The target is the iron-only hydrogenase system regulator, a bacterial protein.

Target sequence: MNRRIGVIGIVIEEPRLVSEKVNAIISQHGDIVLGRMGIPRPEYQVGVVSLIIEGTTDEIGSLTGRLGNIPGVTVKSALTTKTLQKEQDHD

Starting antibody Fv, heavy chain (HC) then light chain (LC), each numbered sequentially from its first residue: VH: QVQLLESGGGLVQPGRSLRLSCAASGFTLDDYNMHWVRQPPGKGLEWVSGSKAYSGRRVYADSVKGRFTISRDSAKNSLHLQMNSLRVEDTALYYCAKFVLVLLGGFGVGRSLDIWGQGTMVTVSS VL: AIRMTQSPSSLSASVGDRVTITCRASQSVLNFLNWYQQKPGKAPNLLIYAASRLQSGVPSRFSGSGSGTDFTLTISSLQPEDFATYYCQQARSYPYTFGGGTKVEIK

Every structure and every binding effect described here comes out of a computer; none has been measured.

Problem: The first variant carries histidine in place of Arg57 in CDR-H2 of the HC, with serine in place of Val109 and serine in place of Arg111, both in CDR-H3. How does it compare with the starting design?

Solution: This variant is predicted to diminish binding severely, so the starting design remains the best design so far. There, HC Arg57 forms salt bridges with target Glu59 and Glu87, HC Val109 sits against Val33, Leu34 and Gly35, and the side chain of HC Arg111 hydrogen-bonds to the backbone of Gly30, Asp31 and Val33. For the variant, the model finds no dependable placement of the new residues. A likely reason is the combined loss of charge and hydrophobic bulk, but the mutations come together and their shares cannot be separated.

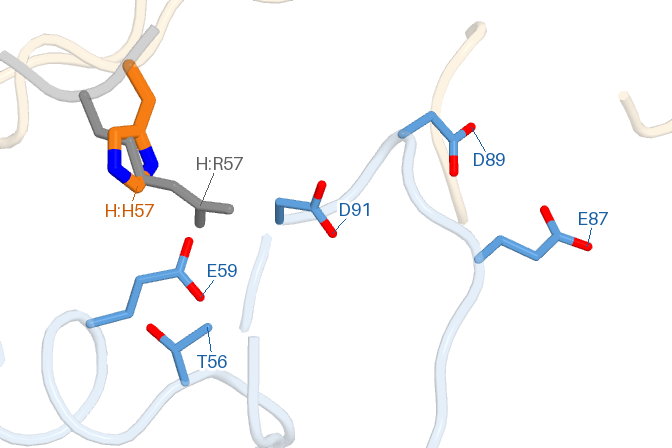
Close-up of histidine in place of HC Arg57, with the old side chain in gray, the new one in orange and target residues, including Glu59 and Glu87, in blue. Here and below, any dashes link polar atoms that lie close in one sampled model; only those that persist from model to model count as bonds in the text.

Problem: Now a single mutation in CDR-H3: phenylalanine in place of Leu103 of the HC. What does a larger, aromatic side chain do here?

Solution: The variant ranks higher and becomes the best design so far. HC Leu103 touches only Arg36 of the target. HC Phe103 keeps that contact and also reaches Asn23 and Ile26, probably because the bigger ring covers more surface. Elsewhere, HC Lys65 gains a hydrogen bond to target Gln88. With one mutation made, the predicted gain belongs to this position.

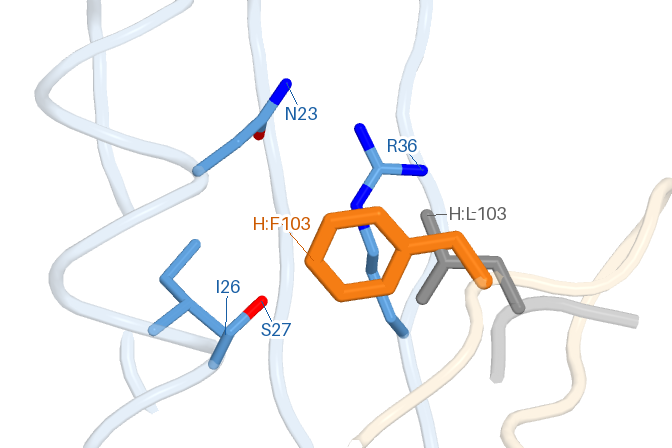
Close-up of phenylalanine in place of HC Leu103, with target residues Asn23, Ile26, Ser27 and Arg36.

Problem: Three aromatic positions change at once: tryptophan in place of Phe99 and tyrosine in place of Phe103 in CDR-H3 of the HC, and histidine in place of Tyr94 in CDR-L3 of the LC. Does binding hold up?

Solution: Computed binding goes down by a large margin, and the variant is set aside. HC Phe99 packs against Gly30 and Asp31; its tryptophan replacement hydrogen-bonds to Asp31 instead. HC Tyr103 retains Arg36 but loses Asn23 and Ile26. LC Tyr94 both packs against and hydrogen-bonds to Asp31, whereas LC His94 has only a faint contact there. The hydrogen bond from HC Lys65 to Gln88 disappears too. The lost contacts plausibly outweigh the new hydrogen bond, though no single mutation can be blamed.

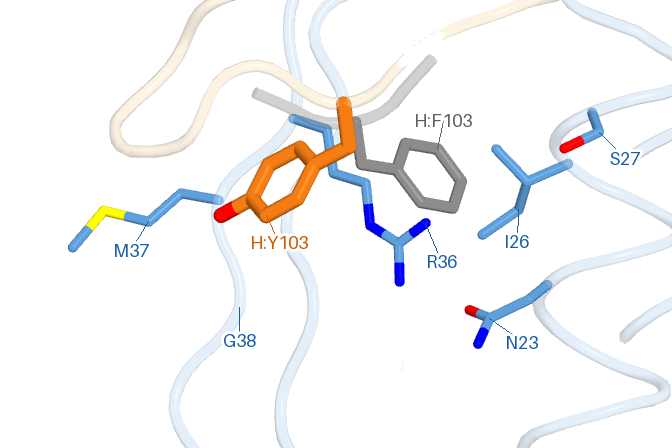
Close-up of tyrosine in place of HC Phe103, with target residues Asn23, Ile26, Arg36 and Met37 among those drawn.

Problem: Attention moves to CDR-H2 of the HC, with asparagine in place of Lys52, phenylalanine in place of Tyr54 and threonine in place of Ser55. The first of these removes a positive charge. What is the net effect?

Solution: Predicted binding is improved, and all these mutations are carried forward in the new best design so far. HC Lys52 forms salt bridges with target Asp31 and Glu59. HC Asn52 gives those up, but its side chain hydrogen-bonds to Asp31 and to the backbone of Gln28. HC Phe54 stays packed against Gln28 and Arg66, as the tyrosine was, and its own backbone now hydrogen-bonds to Ser62 and Arg66. HC Thr55 packs against Glu59, where the serine made no lasting contact. The new contacts may together repay the lost charge pairing; which mutation matters most is unknown.

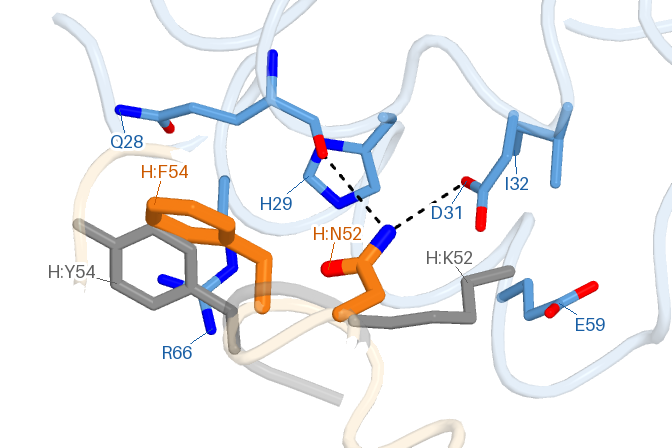
Close-up of phenylalanine in place of HC Tyr54 and asparagine in place of HC Lys52, with target residues Gln28, Asp31, Glu59 and Arg66 among those drawn.

Problem: The next variant has serine in place of Thr55 in CDR-H2 and phenylalanine in place of Val109 in CDR-H3, both in the HC, plus leucine in place of Arg92 in CDR-L3 of the LC. Is this an improvement?

Solution: No: it ranks much lower, and the best design so far stands. In that design HC Thr55 packs against Glu59, HC Val109 against Val33, Leu34 and Gly35, and LC Arg92 against Leu34 while forming a salt bridge with Glu54. The model cannot settle the replacements at the interface. Leucine certainly cannot supply the charge that pairs with Glu54, which may contribute, but the effects remain entangled.

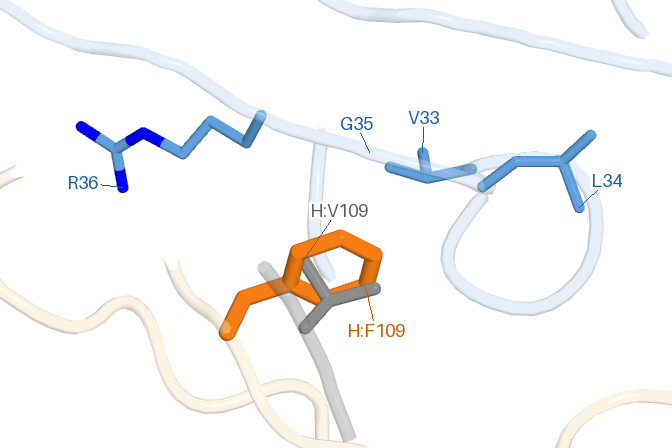
Close-up of phenylalanine in place of HC Val109, with target residues Val33, Leu34, Gly35 and Arg36.

Problem: What happens with leucine in place of Phe103 in CDR-H3 of the HC, and nothing else changed?

Solution: This mutation is expected to reduce affinity, so phenylalanine stays. HC Phe103 packs against Asn23, Ile26 and Arg36 of the target; HC Leu103 holds on to Arg36 alone. The smaller side chain probably covers too little of the surface. Here the redesigned CDR-H2 is already in place, and the aromatic residue is still preferred.

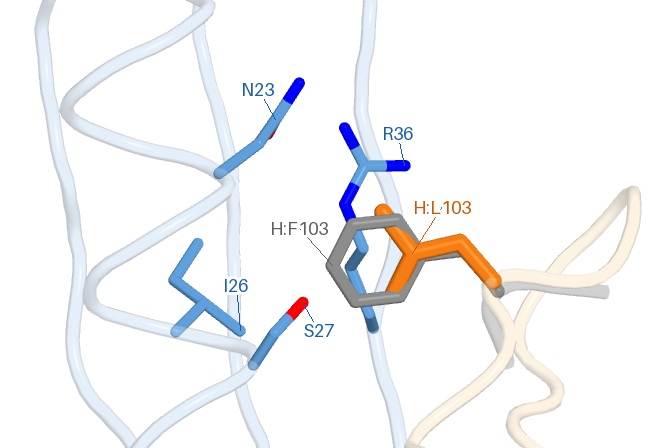
Close-up of leucine in place of HC Phe103, with target residues Asn23, Ile26, Ser27 and Arg36.

Problem: Consider lysine in place of Arg58 in CDR-H2, leucine in place of Gly108 and valine in place of Arg111 in CDR-H3, all in the HC. How does this variant fare?

Solution: It is predicted to diminish binding greatly and is not kept. Before the change, HC Arg58 packs against Asp91, HC Gly108 lies only at the fringe of Arg36, and HC Arg111 packs against Asp31 while its side chain hydrogen-bonds to the backbone of Gly30, Asp31 and Val33. Afterward, no reliable arrangement emerges. Valine cannot form side-chain hydrogen bonds, so its substitution for Arg111 is a reasonable suspect, not a proven one.

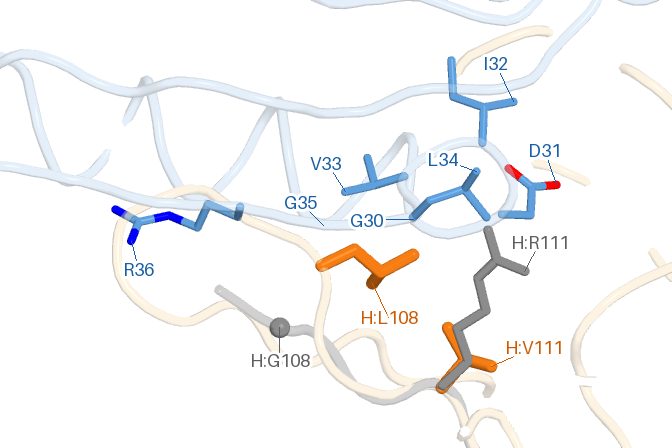
Close-up of valine in place of HC Arg111 and leucine in place of HC Gly108, laid onto the earlier design's pose, with target residues Gly30, Asp31, Val33 and Arg36 among those drawn.

Problem: In CDR-H3 of the HC, methionine takes the place of Phe107. Does this position need an aromatic ring?

Solution: Apparently not: predicted binding is essentially unchanged, and the best design so far keeps its phenylalanine. Both HC Phe107 and HC Met107 pack against Met37 of the target, and the methionine variant also shows a hydrogen bond between its backbone and that of Arg36. Both side chains are large and hydrophobic, which probably explains why they are interchangeable here.

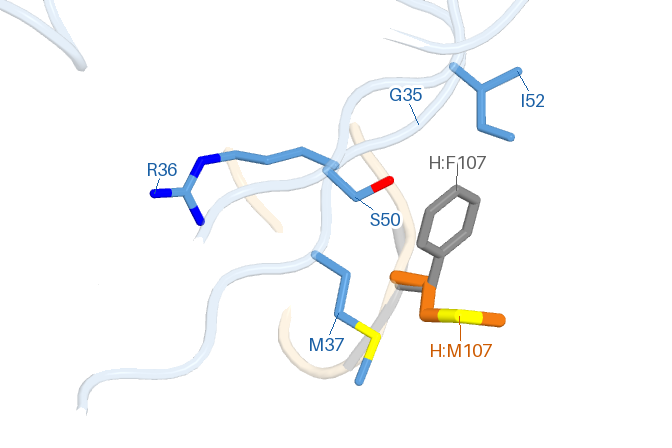
Close-up of methionine in place of HC Phe107, with target residues Gly35, Arg36 and Met37 among those drawn.

Problem: Lysine in place of Arg58 in CDR-H2 of the HC now appears on its own. What does swapping one positive residue for another do?

Solution: Computed binding stays about level, and Arg58 is retained. HC Arg58 packs against Asp91; HC Lys58 makes only slight contact with Asp89, His90 and Asp91, while nearby HC Lys65 comes to pack against Asp89. Keeping the positive charge near these acidic residues may be enough. The result also suggests that this mutation alone does not account for the failure of the earlier variant that contained it.

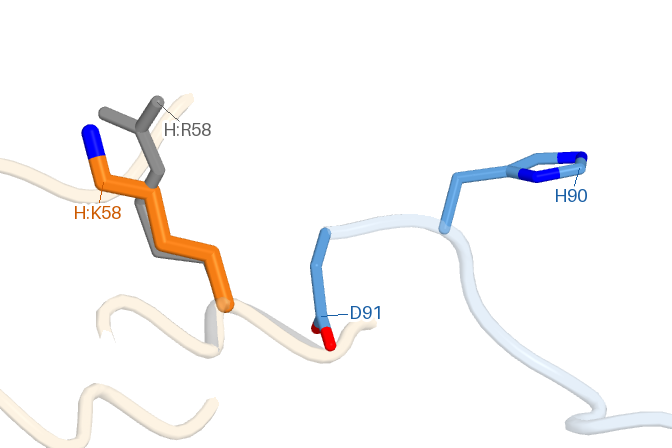
Close-up of lysine in place of HC Arg58, with target residues His90 and Asp91.

Problem: Next come isoleucine in place of Arg57 in CDR-H2, serine in place of Leu101 and leucine in place of Phe103 in CDR-H3, all in the HC. Where does this leave binding?

Solution: Far lower in the predicted ranking, so the best design so far is unchanged. In it, HC Arg57 forms salt bridges with Glu59, Glu87 and Asp89, despite sitting close to the like-charged Arg3 of the target. HC Leu101 packs against Ile26, Ser27, Gly30 and Val33, and HC Phe103 against Asn23, Ile26 and Arg36. The variant yields no trustworthy interface. It gives up a charge and much hydrophobic surface, a plausible cause. Leucine at 103 is already unfavorable alone, but that loss is smaller than this one.

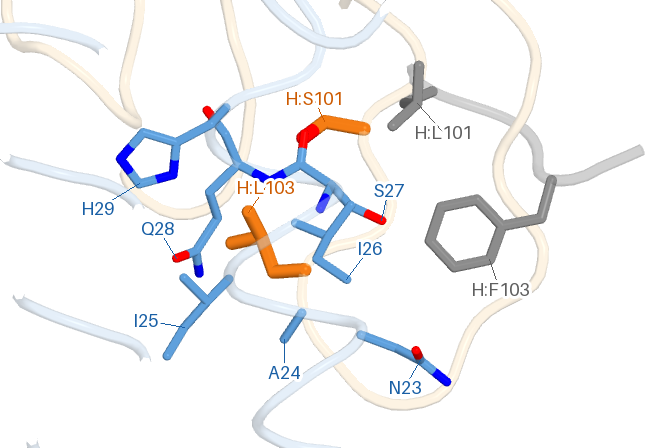
Close-up of leucine in place of HC Phe103 and serine in place of HC Leu101, laid onto the earlier design's pose, with target residues Asn23, Ile26, Ser27 and Gln28 among those drawn.

Problem: One variant combines aspartate in place of Asn33 in CDR-H1 of the HC with lysine in place of Phe32 in CDR-L1 and phenylalanine in place of Tyr96 in CDR-L3 of the LC. Is it better or worse?

Solution: Much worse, according to the computed ranking, and it is dropped. HC Asn33 lightly contacts Gln28, Gly30 and Asp31, LC Phe32 packs against Leu34, and LC Tyr96 is at the edge of Asp31. None of the new residues is placed dependably. Aspartate brings a negative charge close to the target's Asp31, and lysine replaces a hydrophobic partner of Leu34; either could hurt, but the variant cannot say which does.

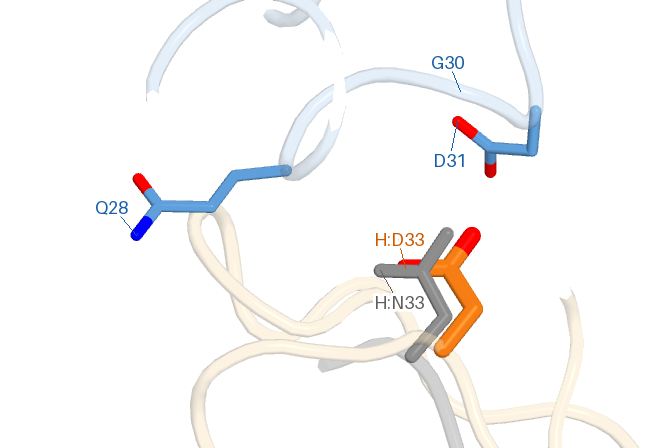
Close-up of aspartate in place of HC Asn33, with target residues Gln28, Gly30 and Asp31.

Problem: Three more mutations fall in CDR-H3 of the HC: histidine in place of Val102, serine in place of Gly105 and lysine in place of Gly108. What do they do together?

Solution: The trio is predicted to boost binding and passes into the new best design so far. The contacts offer no clear explanation. Positions 102 and 105 have no lasting target contact before or after, and residue 108 makes only a marginal one with Arg36 either way. HC Phe99 even loses its packing against Asp31. The benefit belongs to the set, and its origin stays open.

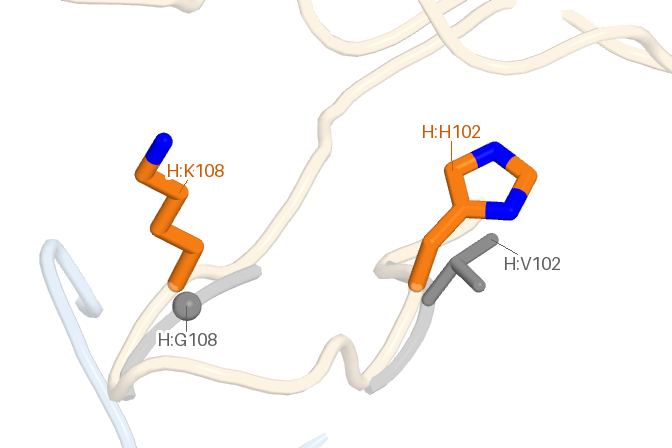
Close-up of lysine in place of HC Gly108 and histidine in place of HC Val102, with no target residue close enough to be drawn.

Problem: The LC receives phenylalanine in place of Gln27 and lysine in place of Leu30 in CDR-L1, and histidine in place of Tyr96 in CDR-L3. Do these changes help?

Solution: They are expected to reduce affinity strongly, and none is kept. Yet several contacts grow: LC Phe27 packs against Glu87 and His90, where the glutamine only grazed Glu87; LC Lys30 comes near Leu34; LC Arg3 forms a salt bridge with Asp91; and HC Phe99 regains Asp31. The one listed loss is the slight contact between LC Tyr96 and Asp31. These contacts do not explain the poor ranking, a reminder that more contacts need not mean better predicted binding.

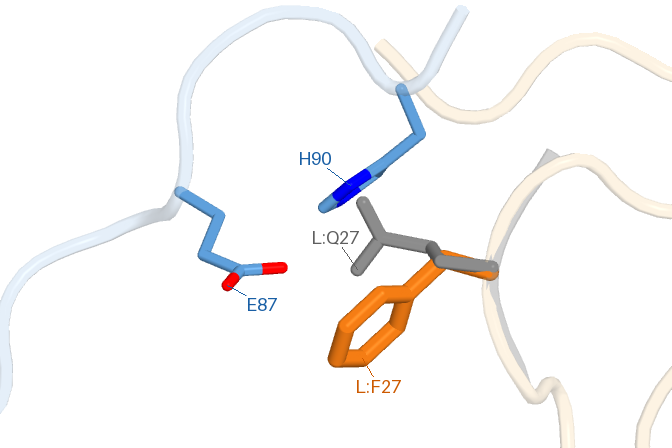
Close-up of phenylalanine in place of LC Gln27, with target residues Glu87 and His90.

Problem: Glutamine in place of Phe107 and methionine in place of Arg111, both in CDR-H3 of the HC, join asparagine in place of Arg92 in CDR-L3 of the LC. Can the interface absorb this?

Solution: The model says no: predicted binding is sharply reduced, and the best design so far holds. That design has HC Phe107 against Met37, HC Arg111 hydrogen-bonded through its side chain to the backbone of Gly30, Asp31 and Val33, and LC Arg92 in a salt bridge with Glu54. The variant has no dependable pose. Loss of both arginine charges is a likely factor, though the polar glutamine may also matter.

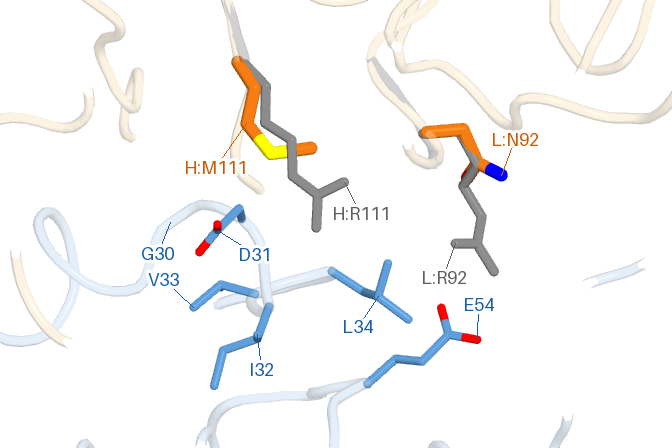
Close-up of methionine in place of HC Arg111 and asparagine in place of LC Arg92, laid onto the earlier design's pose, with target residues Gly30, Asp31, Val33 and Glu54 among those drawn.

Problem: Finally, the HC takes serine in place of Asn33 in CDR-H1, with isoleucine in place of Leu101 and arginine in place of Lys108 in CDR-H3. Are such modest swaps tolerated?

Solution: Computed binding drops heavily, and the variant is rejected. HC Ile101 keeps Ser27, Gly30 and Val33 but loses Ile26, which HC Leu101 reaches. HC Ser33 touches only Asp31, lightly, and HC Arg108 loses the marginal contact with Arg36. HC Phe103 no longer packs against Asn23, while HC Phe99 regains Asp31. Reduced hydrophobic contact may contribute, but the size of the drop is not fully explained.

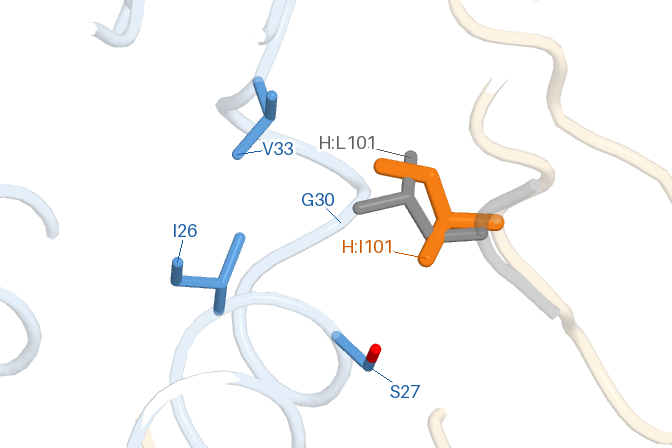
Close-up of isoleucine in place of HC Leu101, with target residues Ile26, Ser27, Gly30 and Val33.

The overall best is the design with the HC mutations at 52, 54, 55, 102, 103, 105 and 108, and its predicted binding is far better than that of the start.

Final design, HC then LC: VH: QVQLLESGGGLVQPGRSLRLSCAASGFTLDDYNMHWVRQPPGKGLEWVSGSNAFTGRRVYADSVKGRFTISRDSAKNSLHLQMNSLRVEDTALYYCAKFVLHFLSGFKVGRSLDIWGQGTMVTVSS VL: AIRMTQSPSSLSASVGDRVTITCRASQSVLNFLNWYQQKPGKAPNLLIYAASRLQSGVPSRFSGSGSGTDFTLTISSLQPEDFATYYCQQARSYPYTFGGGTKVEIK

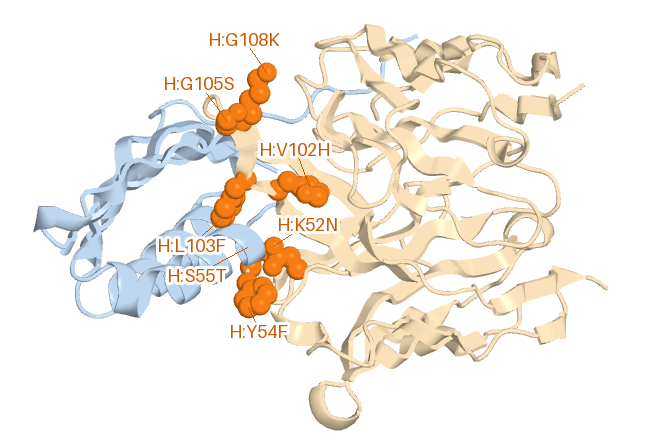
The whole final complex, with the target in pale blue, the binder in pale orange and the side chains that differ from the start as orange spheres.

What does this target want from a binder? The clearest lesson concerns HC 103: the predictions favor phenylalanine over leucine, in single changes made in both directions, as it covers Asn23 and Ile26 as well as Arg36. Tyrosine there appears only in a failed combination. Around it, the model favors hydrophobic side chains: leucine at HC 101 against Ile26 and Val33, valine at HC 109 against Val33 and Leu34, and phenylalanine at LC 32 against Leu34. At HC 107, phenylalanine and methionine serve about equally well against Met37.

Charge and polarity matter at the edges. Arginines at HC 57 and LC 92 pair with acidic residues, notably Glu59 and Glu54, and HC Arg111 hydrogen-bonds to the target's backbone around Asp31. Every variant that replaces any of them does far worse in the predictions, but always alongside other mutations, so keeping them is prudent, not proven. HC 58 accepts arginine or lysine. LC Tyr94 is best kept for its contacts with Asp31, with the same caution. In CDR-H2, asparagine, phenylalanine and threonine at HC 52, 54 and 55 are favored as a set, as are histidine, serine and lysine at HC 102, 105 and 108, for reasons the contacts do not reveal.

The predictions advise against shrinking the hydrophobic residue at HC 103, and make it risky to strip out the arginines that face acidic residues or to alter several contact positions at once.